User: One arginine on this target stands out: it sits on a helix, and the starting nanobody meets it with an aspartate. The target is a bacterial addiction module antidote protein of the HigA family, possibly a single domain of it. These are the sequences.
Target: MSVDRRPLERRPTPPGRFIQNDILEEHGLTQDQLAQRLRVSRLTINELVNGKRALTAAMALRLSQLTGQSIEYWLNLQQAVDIWDARSASGGEAVKEIEPLTTSSS
Starting nanobody: EVQLVESGGGLVQPGGSLRLSCTASGMTSPLYYMGWYRQAPGNQRELAATIDSVGDTEYADSVKGRFTISRDKNTVYLQMNSLKPEDTAVYYCHLALYLLGGELINYWGQGTQVTVSS

The predicted pose of the binder on its target:
């Protein structure tokens, strides 16, 4: 077995896909039913599942209560997508122009 | 630490079938995908098929319709049907694990020879 490290090659699976697969499909719930269980609007669930809305800490807390996965589990899924999107966005060239701070003792 | 255990492979006649398997352990997050890359002599290693932890799949055009990747928990399977001589290669189980901070760690199995005799 060998191991290497590379820059990200494809977008990590967003949290909405985990909600669709591991909650809706696994438990046979509709978006309406999930929204009712989480005490949020159906629109919130729809946008989250379709990647139109970020998964917030408040939503991570609700999902943690419902599923037993930690708050960090859900937030880490969102963070991975956020980092990918930030590095891959059209503004990524502008970020490369930011000059790093130098460490100097003089 | 991530470990990959491969099985399957061998020699088959054109039109035959083989099934590869790879079992992964030690992943620290659900943000990974698995699959196979293949490498024929003199060629670069190329993607054959992938499946992620939520079941989404991707195939190289050269294997679509003939190969099927599937997953049962931490074990992935590659069903290879209608094998052709050009499918002859070493097949490497691959796991890509996402790290916070924008890197992937790629884990590669030892490789399994698949030979389709002409």
């Amino acid at each position: 077995m060998s191991v290497d490290r590379r820059p990200l090659e494809r977008r990590p699976t967003p949290p909405g896909r985990f909600i669709q697969n591991d909650i809706l499909e696994e438990h046979g719930l509709t978006q309406d039913q999930l929204a009712q269980r989480l005490r949020v609007s159906r629109l919130t669930i729809n946008e989250l599942v379709n990647g139109k809305r970020a998964l917030t800490a408040a939503m991570a807390l609700r999902l943690s209560q419902l599923t037993g996965q930690s708050i960090e589990y859900w937030l880490n899924l969102q963070q991975a997508v956020d980092i990918w999107d930030a590095r891959s966005a059209s503004g990524g060239e502008a970020v490369k122009e930011i000059e790093p701070l130098t460490t100097s003792s003089s | 630490e991530v470990q990959l255990v491969e099985s399957g492979g061998g020699l088959v006649q054109p039109g035959g079938s083989l099934r590869l398997s790879c079992t992964a352990s030690g992943m620290t997050s659900p943000l990974y995908y698995m699959g196979w890359y293949r490498q024929a002599p003199g060629n670069q290693r190329e993607l054959a098929a992938t499946i992620d932890s939520v079941g989404d799949t991707e195939y190289a055009d050269s294997v679509k319709g003939r190969f099927t990747i599937s997953r049962d928990k931490n074990t992935v399977y590659l069903q290879m049907n209608s094998l052709k001589p050009e499918d002859t290669a070493v097949y490497y189980c691959h796991l890509a694990l996402y790290l916070l901070g924008g890197e992937l760690i790629n884990y590669w199995g030892q490789g399994t020879q698949v030979t389709v005799s002409s």
Which residues are these, and what surrounds them?

Reply: The arginine is the target's R17, and the binder's D56, in CDR2, forms a salt bridge with it. Numbers count straight along each chain, not by an antibody scheme. Arginines recur across the site: the binder's E58 pairs with target R10, and its E103 with target R5. Between the charges, the binder's V54 packs on target T13, R17, F18 and N21, while CDR3 runs backbone to backbone along the target's first residues. Nothing here has been made or tested in a laboratory; the structures and the binding outcomes are all computed.

User: Take Y33P in CDR1, D56S in CDR2 and Y107W in CDR3 together. What happens?

Reply: This variant is much less likely to bind, by the model, so the start remains the best design so far. Before the change, Y33 packs on target R10, D56 pairs with R17, and Y107 packs on M1 and V3. Afterwards the model settles on no reliable arrangement, so the new contacts can't be read. Serine has no charge to offer R17, which may contribute, but the three mutations aren't separated.

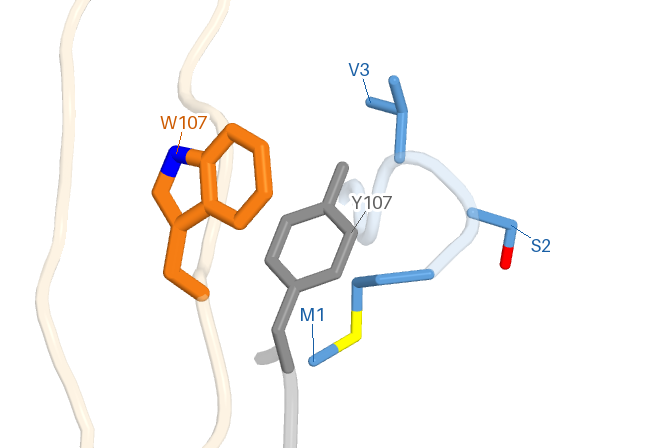
Y107W near target M1, S2 and V3; old side chain gray, new one orange, target residues blue. Only one of the repeated predictions is pictured each time, with dashes for its possible hydrogen bonds; the text follows the consensus of the predictions, so the two can differ.

User: Next, S53G in CDR2 with L104I in CDR3, again on the starting design?

Reply: Predicted affinity is essentially unchanged, and the start is kept. S53 only grazes target F18, and G53 only grazes N21. L104 pairs backbone to backbone with target R6 and packs on L8; I104 packs on E9 instead. Some packing by the binder's L4, V54 and Y107 also disappears. The contacts don't show why those losses cost nothing overall.

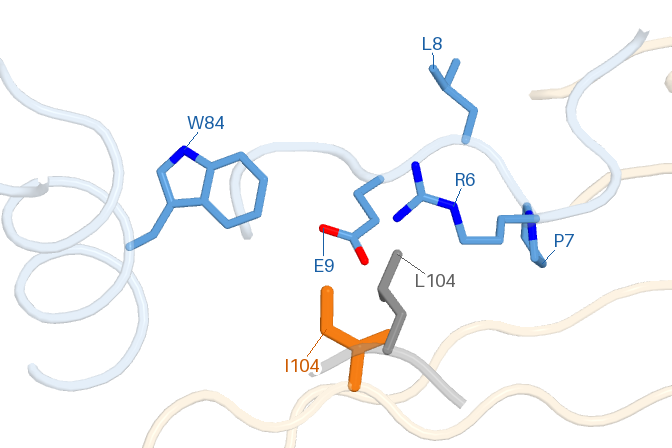
L104I, with target R6, P7, L8, E9 and W84.

User: And T28S alone, in CDR1?

Reply: The model sees no real difference, and the start stays in place. Neither T28 nor S28 holds a steady contact with the target. Both are small and polar, so a neutral result is unsurprising this far from the interface.

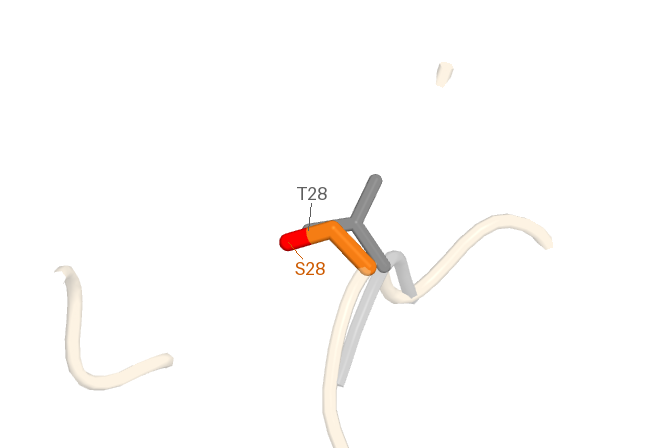
T28S, with no target residue close enough to be drawn.

User: What about V54S in CDR2 together with Y107V in CDR3?

Reply: The predicted effect is strongly negative; the start is still the best design so far. V54 had packed on target T13, R17, F18 and N21, and Y107 on M1 and V3. The model no longer gives a dependable pose to compare. Serine is more polar than valine and valine smaller than tyrosine, so both positions probably lose greasy surface, though their shares can't be told apart.

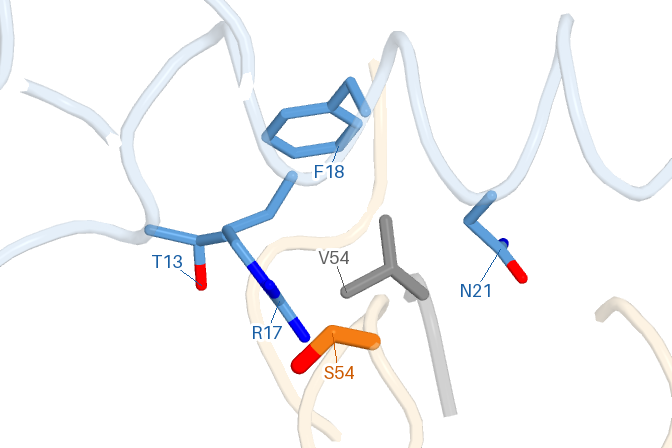
V54S, with target T13, R17, F18 and N21.

User: S53G again, now paired with L99W in CDR3?

Reply: By the model, this variant is far less likely to bind, and it is not carried forward. In the start, S53 lightly touches target F18 and L99 lightly touches R5; the variant's own pose is too uncertain to interpret. S53G was also present in the neutral pair with L104I, so suspicion leans towards L99W, perhaps because tryptophan is too bulky there. That remains an inference.

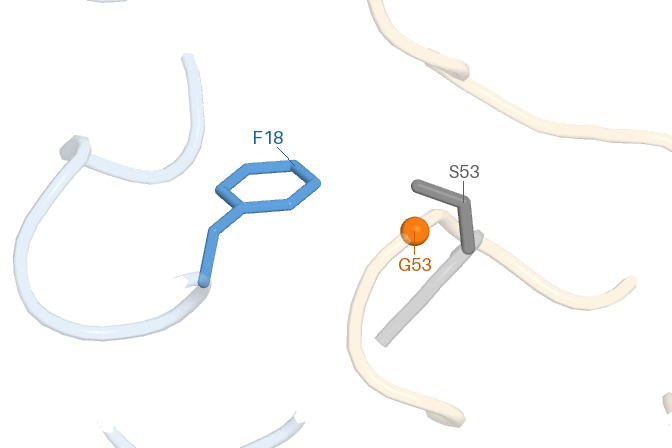
S53G, with target F18.

User: Then Y33H in CDR1 with D56E in CDR2. Glutamate keeps the negative charge, after all.

Reply: Predicted affinity is lower, and the start holds. H33 loses the packing Y33 had on target R10. E56 loses the salt bridge D56 made with R17 and merely brushes R10. Glutamate has the same charge but a longer side chain, so length may matter here as well as charge. The histidine could equally share the blame.

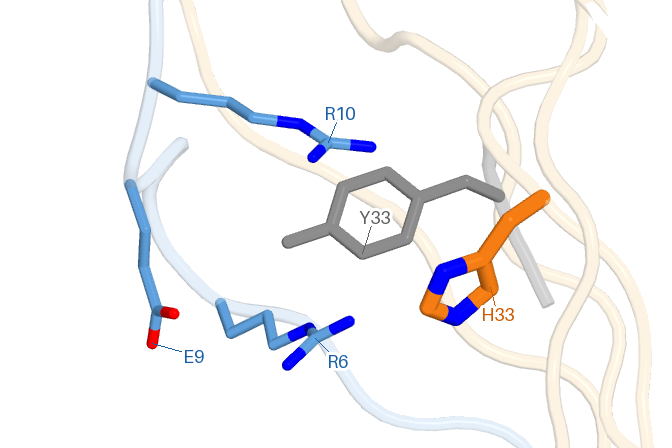
Y33H, with target R6, E9 and R10.

User: P30I in CDR1 and V54I in CDR2 add greasy surface. How do they fare?

Reply: This variant is less likely to bind, by the model, so the start is retained. I30 keeps the packing P30 had on target F18 and Y73 and adds L77. I54 touches the same four residues as V54: T13, R17, F18 and N21. The backbone hydrogen bond from the binder's G101 to target R87 is lost, but the listed contacts don't clearly account for the drop.

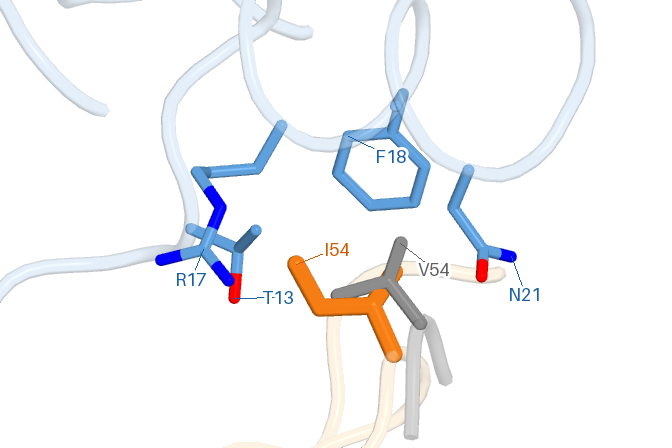
V54I, with target T13, R17, F18 and N21.

User: Y98W in CDR3, on its own?

Reply: The prediction barely moves, and the start is kept. Y98 packs on target L8, R11 and P12, and its side chain hydrogen-bonds to the backbone of R10 and R11. W98 gives up those hydrogen bonds but packs on P12, A80 and W84. One large aromatic seems able to stand in for another, by trading polar contacts for packing.

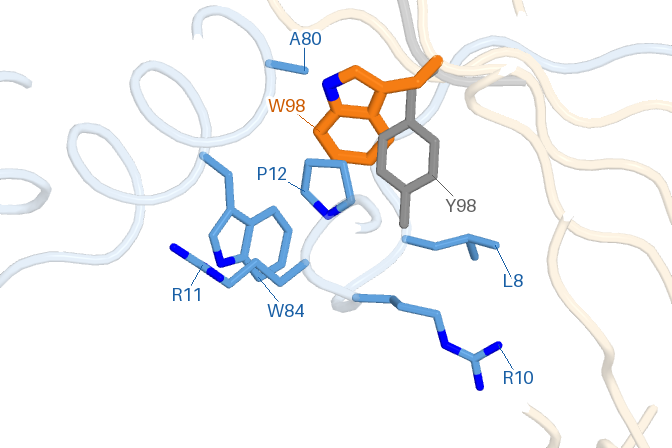
Y98W, with target L8, R10, R11, P12, A80 and W84.

User: T28S in CDR1, S53T in CDR2 and L104Q in CDR3, all at once?

Reply: The predicted effect is positive, and this variant becomes the best design so far, carrying S28, T53 and Q104 forward. S28 still touches nothing steadily, and T53 grazes target F18 and N21. Q104 keeps the backbone pairing with R6, packs on R6, L8 and E9, and hydrogen-bonds to E9 through its side chain. Glutamine's polar end probably suits this spot better than leucine. T28S was neutral alone, but S53T and L104Q aren't separated.

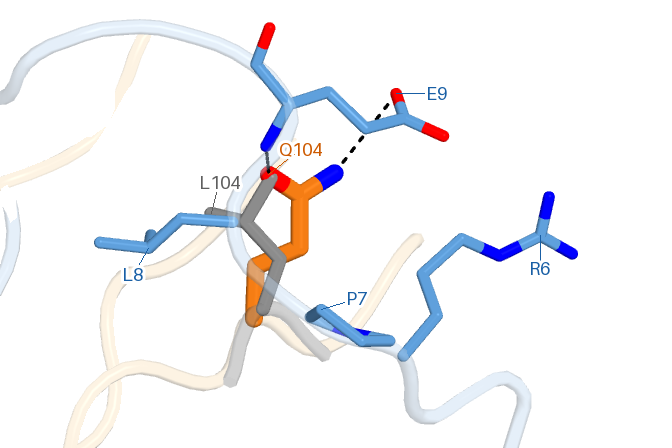
L104Q, with target R6, P7, L8 and E9.

User: From that new best, try D56Q in CDR2 with G102L and Q104R in CDR3.

Reply: Much less likely to bind, by the model, so the best design so far doesn't change. Q56 still packs on target R17 but has no charge for a salt bridge. L102 packs on I83 and loses G102's backbone pairing with L8. R104 gains a salt bridge with E9 yet brings its positive charge close to R6. The lost attraction at R17 and the new repulsion at R6 are plausible causes, not isolated ones.

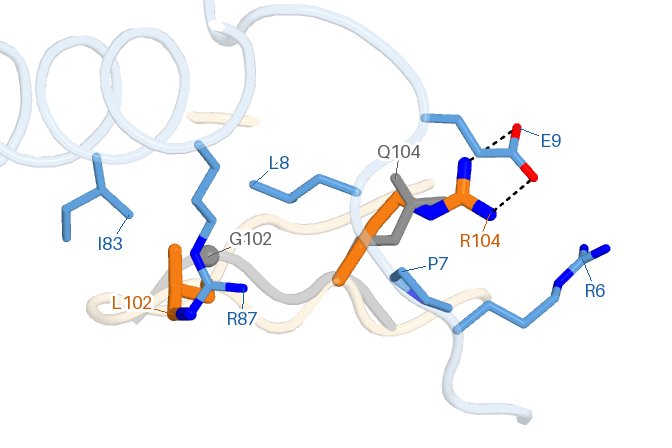
Q104R and G102L, with target R6, P7, L8, E9, I83 and R87.

User: G102R alone, in CDR3, puts an arginine near the target's R87. Does that matter?

Reply: Hardly, by the model: predicted affinity stays about level, and G102 is kept. R102 retains the backbone pairing with target L8 and packs on R87 despite the like charge. Packing may offset the repulsion. The neighbouring G101 loses its backbone hydrogen bond to R87, while the binder's W108 gains a backbone pairing with target S2.

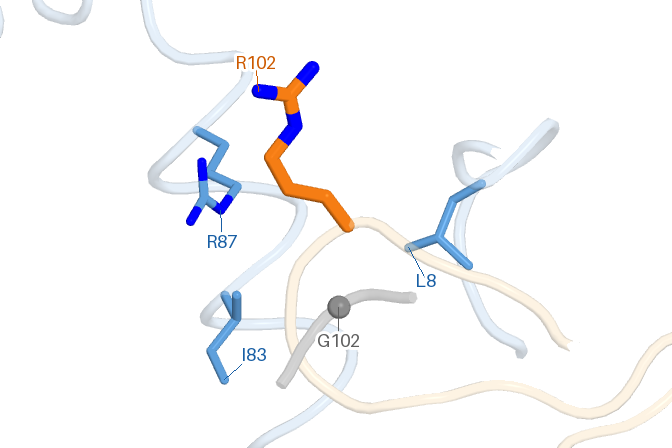
G102R, with target L8, I83 and R87.

User: Y33N in CDR1 with L100Y and N106E in CDR3?

Reply: Predicted affinity is much lower, and the variant is dropped. N33 only grazes target R10, where Y33 packed. Y100 touches Q79 as lightly as L100 touched N76 and Q79. E106 keeps the backbone pairing with D4 and gains a salt bridge with R6, so a new charge pair doesn't rescue the variant. Losing the aromatic ring at 33 may hurt, but no mutation is isolated.

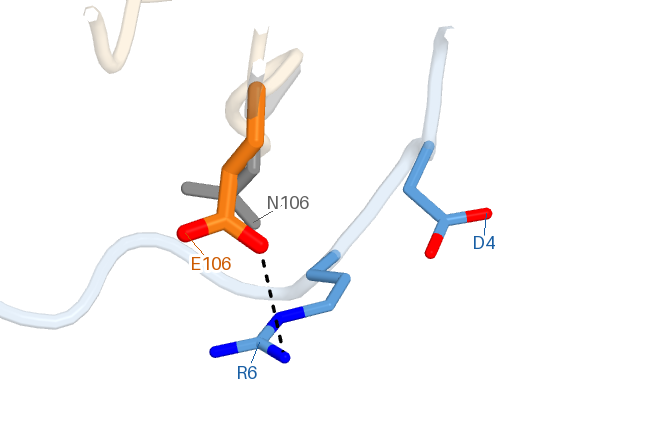
N106E, with target D4 and R6.

User: V54Y in CDR2 and G102H in CDR3?

Reply: The predicted effect is heavily negative, leaving the best design so far as it was. V54 packs on target T13, R17, F18 and N21, and its backbone hydrogen-bonds to R17; G102 pairs with L8 through its backbone. No trustworthy pose shows what replaces them. Tyrosine is much larger than valine and may not fit, though G102H came along too.

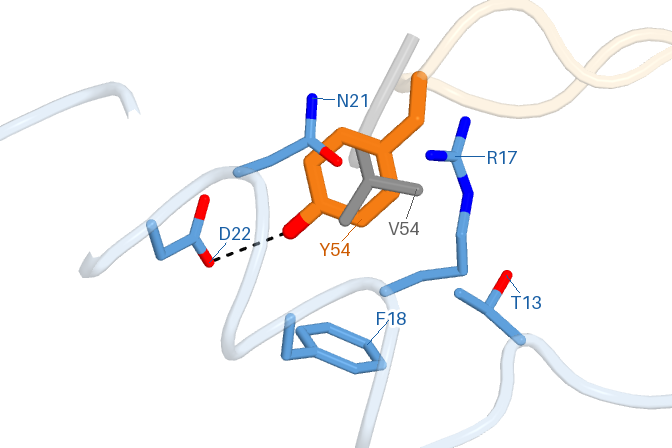
V54Y, with target T13, R17, F18, N21 and D22.

User: G102F, by itself?

Reply: The model calls it roughly even, so G102 stays. F102 keeps the backbone pairing with target L8 and packs on L8, I83, W84 and R87. Against that, G101 loses its backbone hydrogen bond to R87. The added packing may simply balance what is lost nearby.

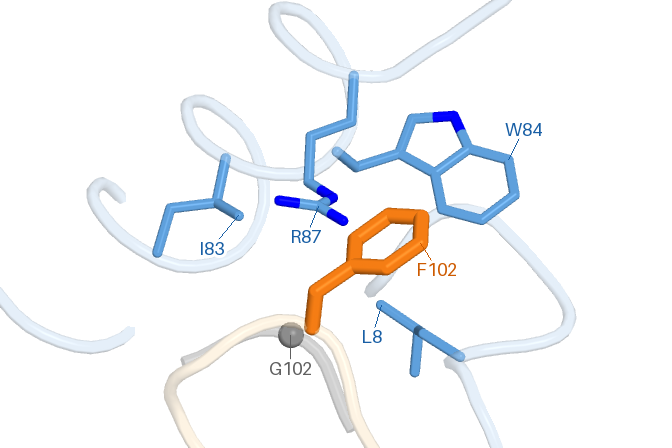
G102F, with target L8, I83, W84 and R87.

User: L31P in CDR1, V54G in CDR2 and Y98L in CDR3?

Reply: Binding becomes far less likely, by the model, and nothing is carried forward. L31 had packed on target F18 and L77, V54 on T13, R17, F18 and N21, and Y98 on L8, P12 and A80. With no dependable pose, the replacements' contacts are unknown. Glycine removes the side chain at 54 and leucine removes the ring at 98, so less packing is a likely factor, without a single culprit.

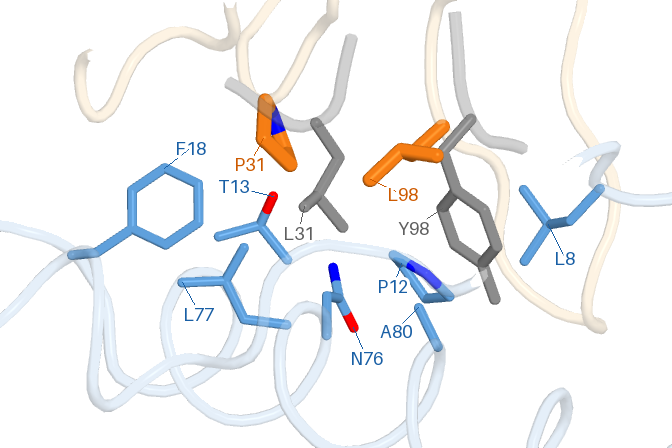
Y98L and L31P, with target L8, P12, T13, F18, N76, L77 and A80.

User: Y98V with Q104V, both in CDR3?

Reply: This one also has a strongly negative predicted effect, and the best design so far stands. V98 only skims target N76 and A80, losing Y98's packing on L8 and P12. V104 still packs on L8 but drops the backbone pairing with R6 and the hydrogen bonds to E9. Y33 picks up contacts with L8, P12 and T13, evidently not enough to compensate. Valine is smaller than tyrosine and less polar than glutamine, so either swap could hurt.

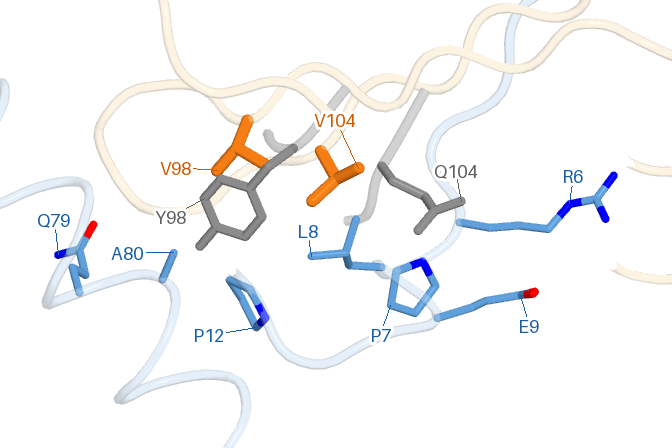
Q104V and Y98V, with target R6, P7, L8, E9, P12, Q79 and A80.

User: D52Y in CDR2, with G102H and N106E in CDR3?

Reply: Much lower predicted affinity, so it is set aside. Y52 swaps D52's hydrogen bond to target T13 for a hydrogen bond and packing on R10, while Y33 and T50 lose their own contacts with R10. H102 keeps the backbone pairing with L8 and packs on R87. E106 again pairs with R6, but sits near the like-charged E9. Removing an acid from this arginine-rich site may be part of the problem; the three mutations can't be untangled.

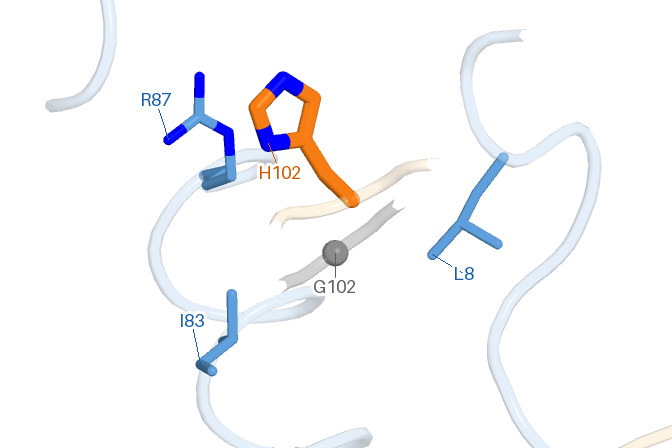
G102H, with target L8, I83 and R87.

User: L100M and G101N, neighbours in CDR3?

Reply: More likely to bind, by the model, and M100 and N101 join the best design so far. L100 had only grazed target N76 and Q79; M100 packs on both, and on A80 and I83. N101 preserves G101's backbone hydrogen bond to R87. Methionine's longer greasy side chain probably helps, though G101N is never tested apart from it.

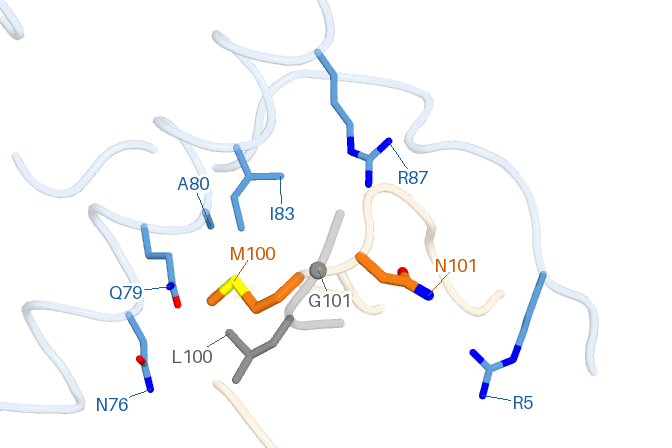
L100M and G101N, with target R5, N76, Q79, A80, I83 and R87.

User: And A96G, at the start of CDR3?

Reply: Predicted affinity is higher, and G96 is carried forward. A96 had no steady contact, and G96 barely meets target L8. The larger shifts are elsewhere: Y33 now packs on L8 and its side chain hydrogen-bonds to the backbone of E9, while L31 packs on P12. The binder's E58 loses its salt bridge with R10. The smaller glycine may let nearby loops settle closer. As the only mutation, it accounts for the gain, even if the mechanism is uncertain.

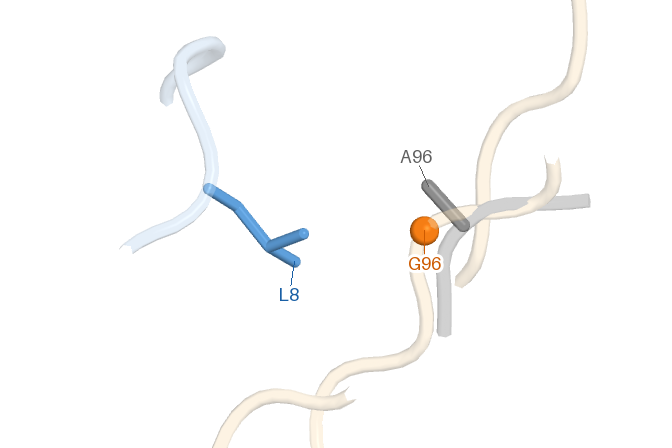
A96G, with target L8.

User: Which design is best overall, then?

Reply: The one just reached, with T28S, S53T, A96G, L100M, G101N and L104Q. It is much more likely to bind than the start, by the model.
Final nanobody: EVQLVESGGGLVQPGGSLRLSCTASGMSSPLYYMGWYRQAPGNQRELAATIDTVGDTEYADSVKGRFTISRDKNTVYLQMNSLKPEDTAVYYCHLGLYLMNGEQINYWGQGTQVTVSS

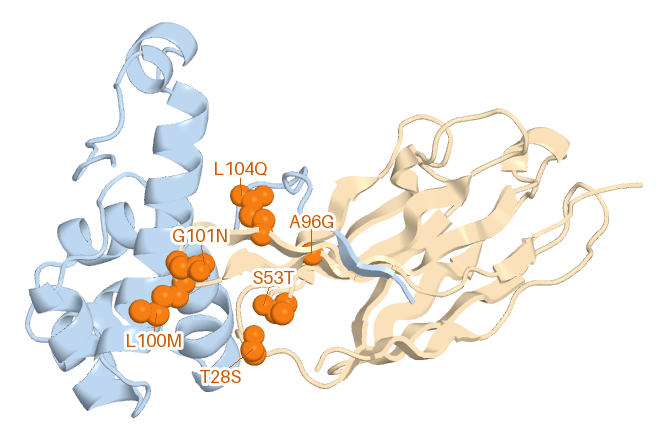
The whole final complex, target pale blue and binder pale orange, with the changed side chains as orange spheres.

User: So what does this target want from a binder?

Reply: The predictions favor acids facing its arginines. In the final model, D56 pairs with target R17, D52 with R10, and E103 with R5. Serine, glutamate and glutamine at 56 all appear in variants predicted to be worse, so aspartate is the choice to keep, though none was tried alone.

At 54, valine's compact, greasy side chain fits among target T13, R17, F18 and N21. Serine, glycine, isoleucine and tyrosine all came in losing combinations. Position 98 favors a large aromatic: tryptophan alone matched tyrosine, while leucine and valine occurred only in much worse variants. Tyrosine is also the safer choice at 33, near target L8, E9 and R10, and at 107, near V3, with the same caveat about combined mutations.

At 104, glutamine looks best, beside target L8; arginine and valine came in poor combinations. Methionine at 100 offers flexible, greasy reach towards N76, and glycine at 96 is favored by a clean single change. Position 102 is forgiving, since arginine and phenylalanine alone changed little. Position 28 tolerates serine just as easily.

What to avoid is stripping acids from the arginine-facing positions, crowding or hollowing out 54, and shrinking the aromatic at 98. N106 is best left alone too: glutamate there gained a salt bridge with target R6 in two variants, yet both were predicted to be much worse, with other mutations present. A new contact, even a charged one, doesn't guarantee a better prediction.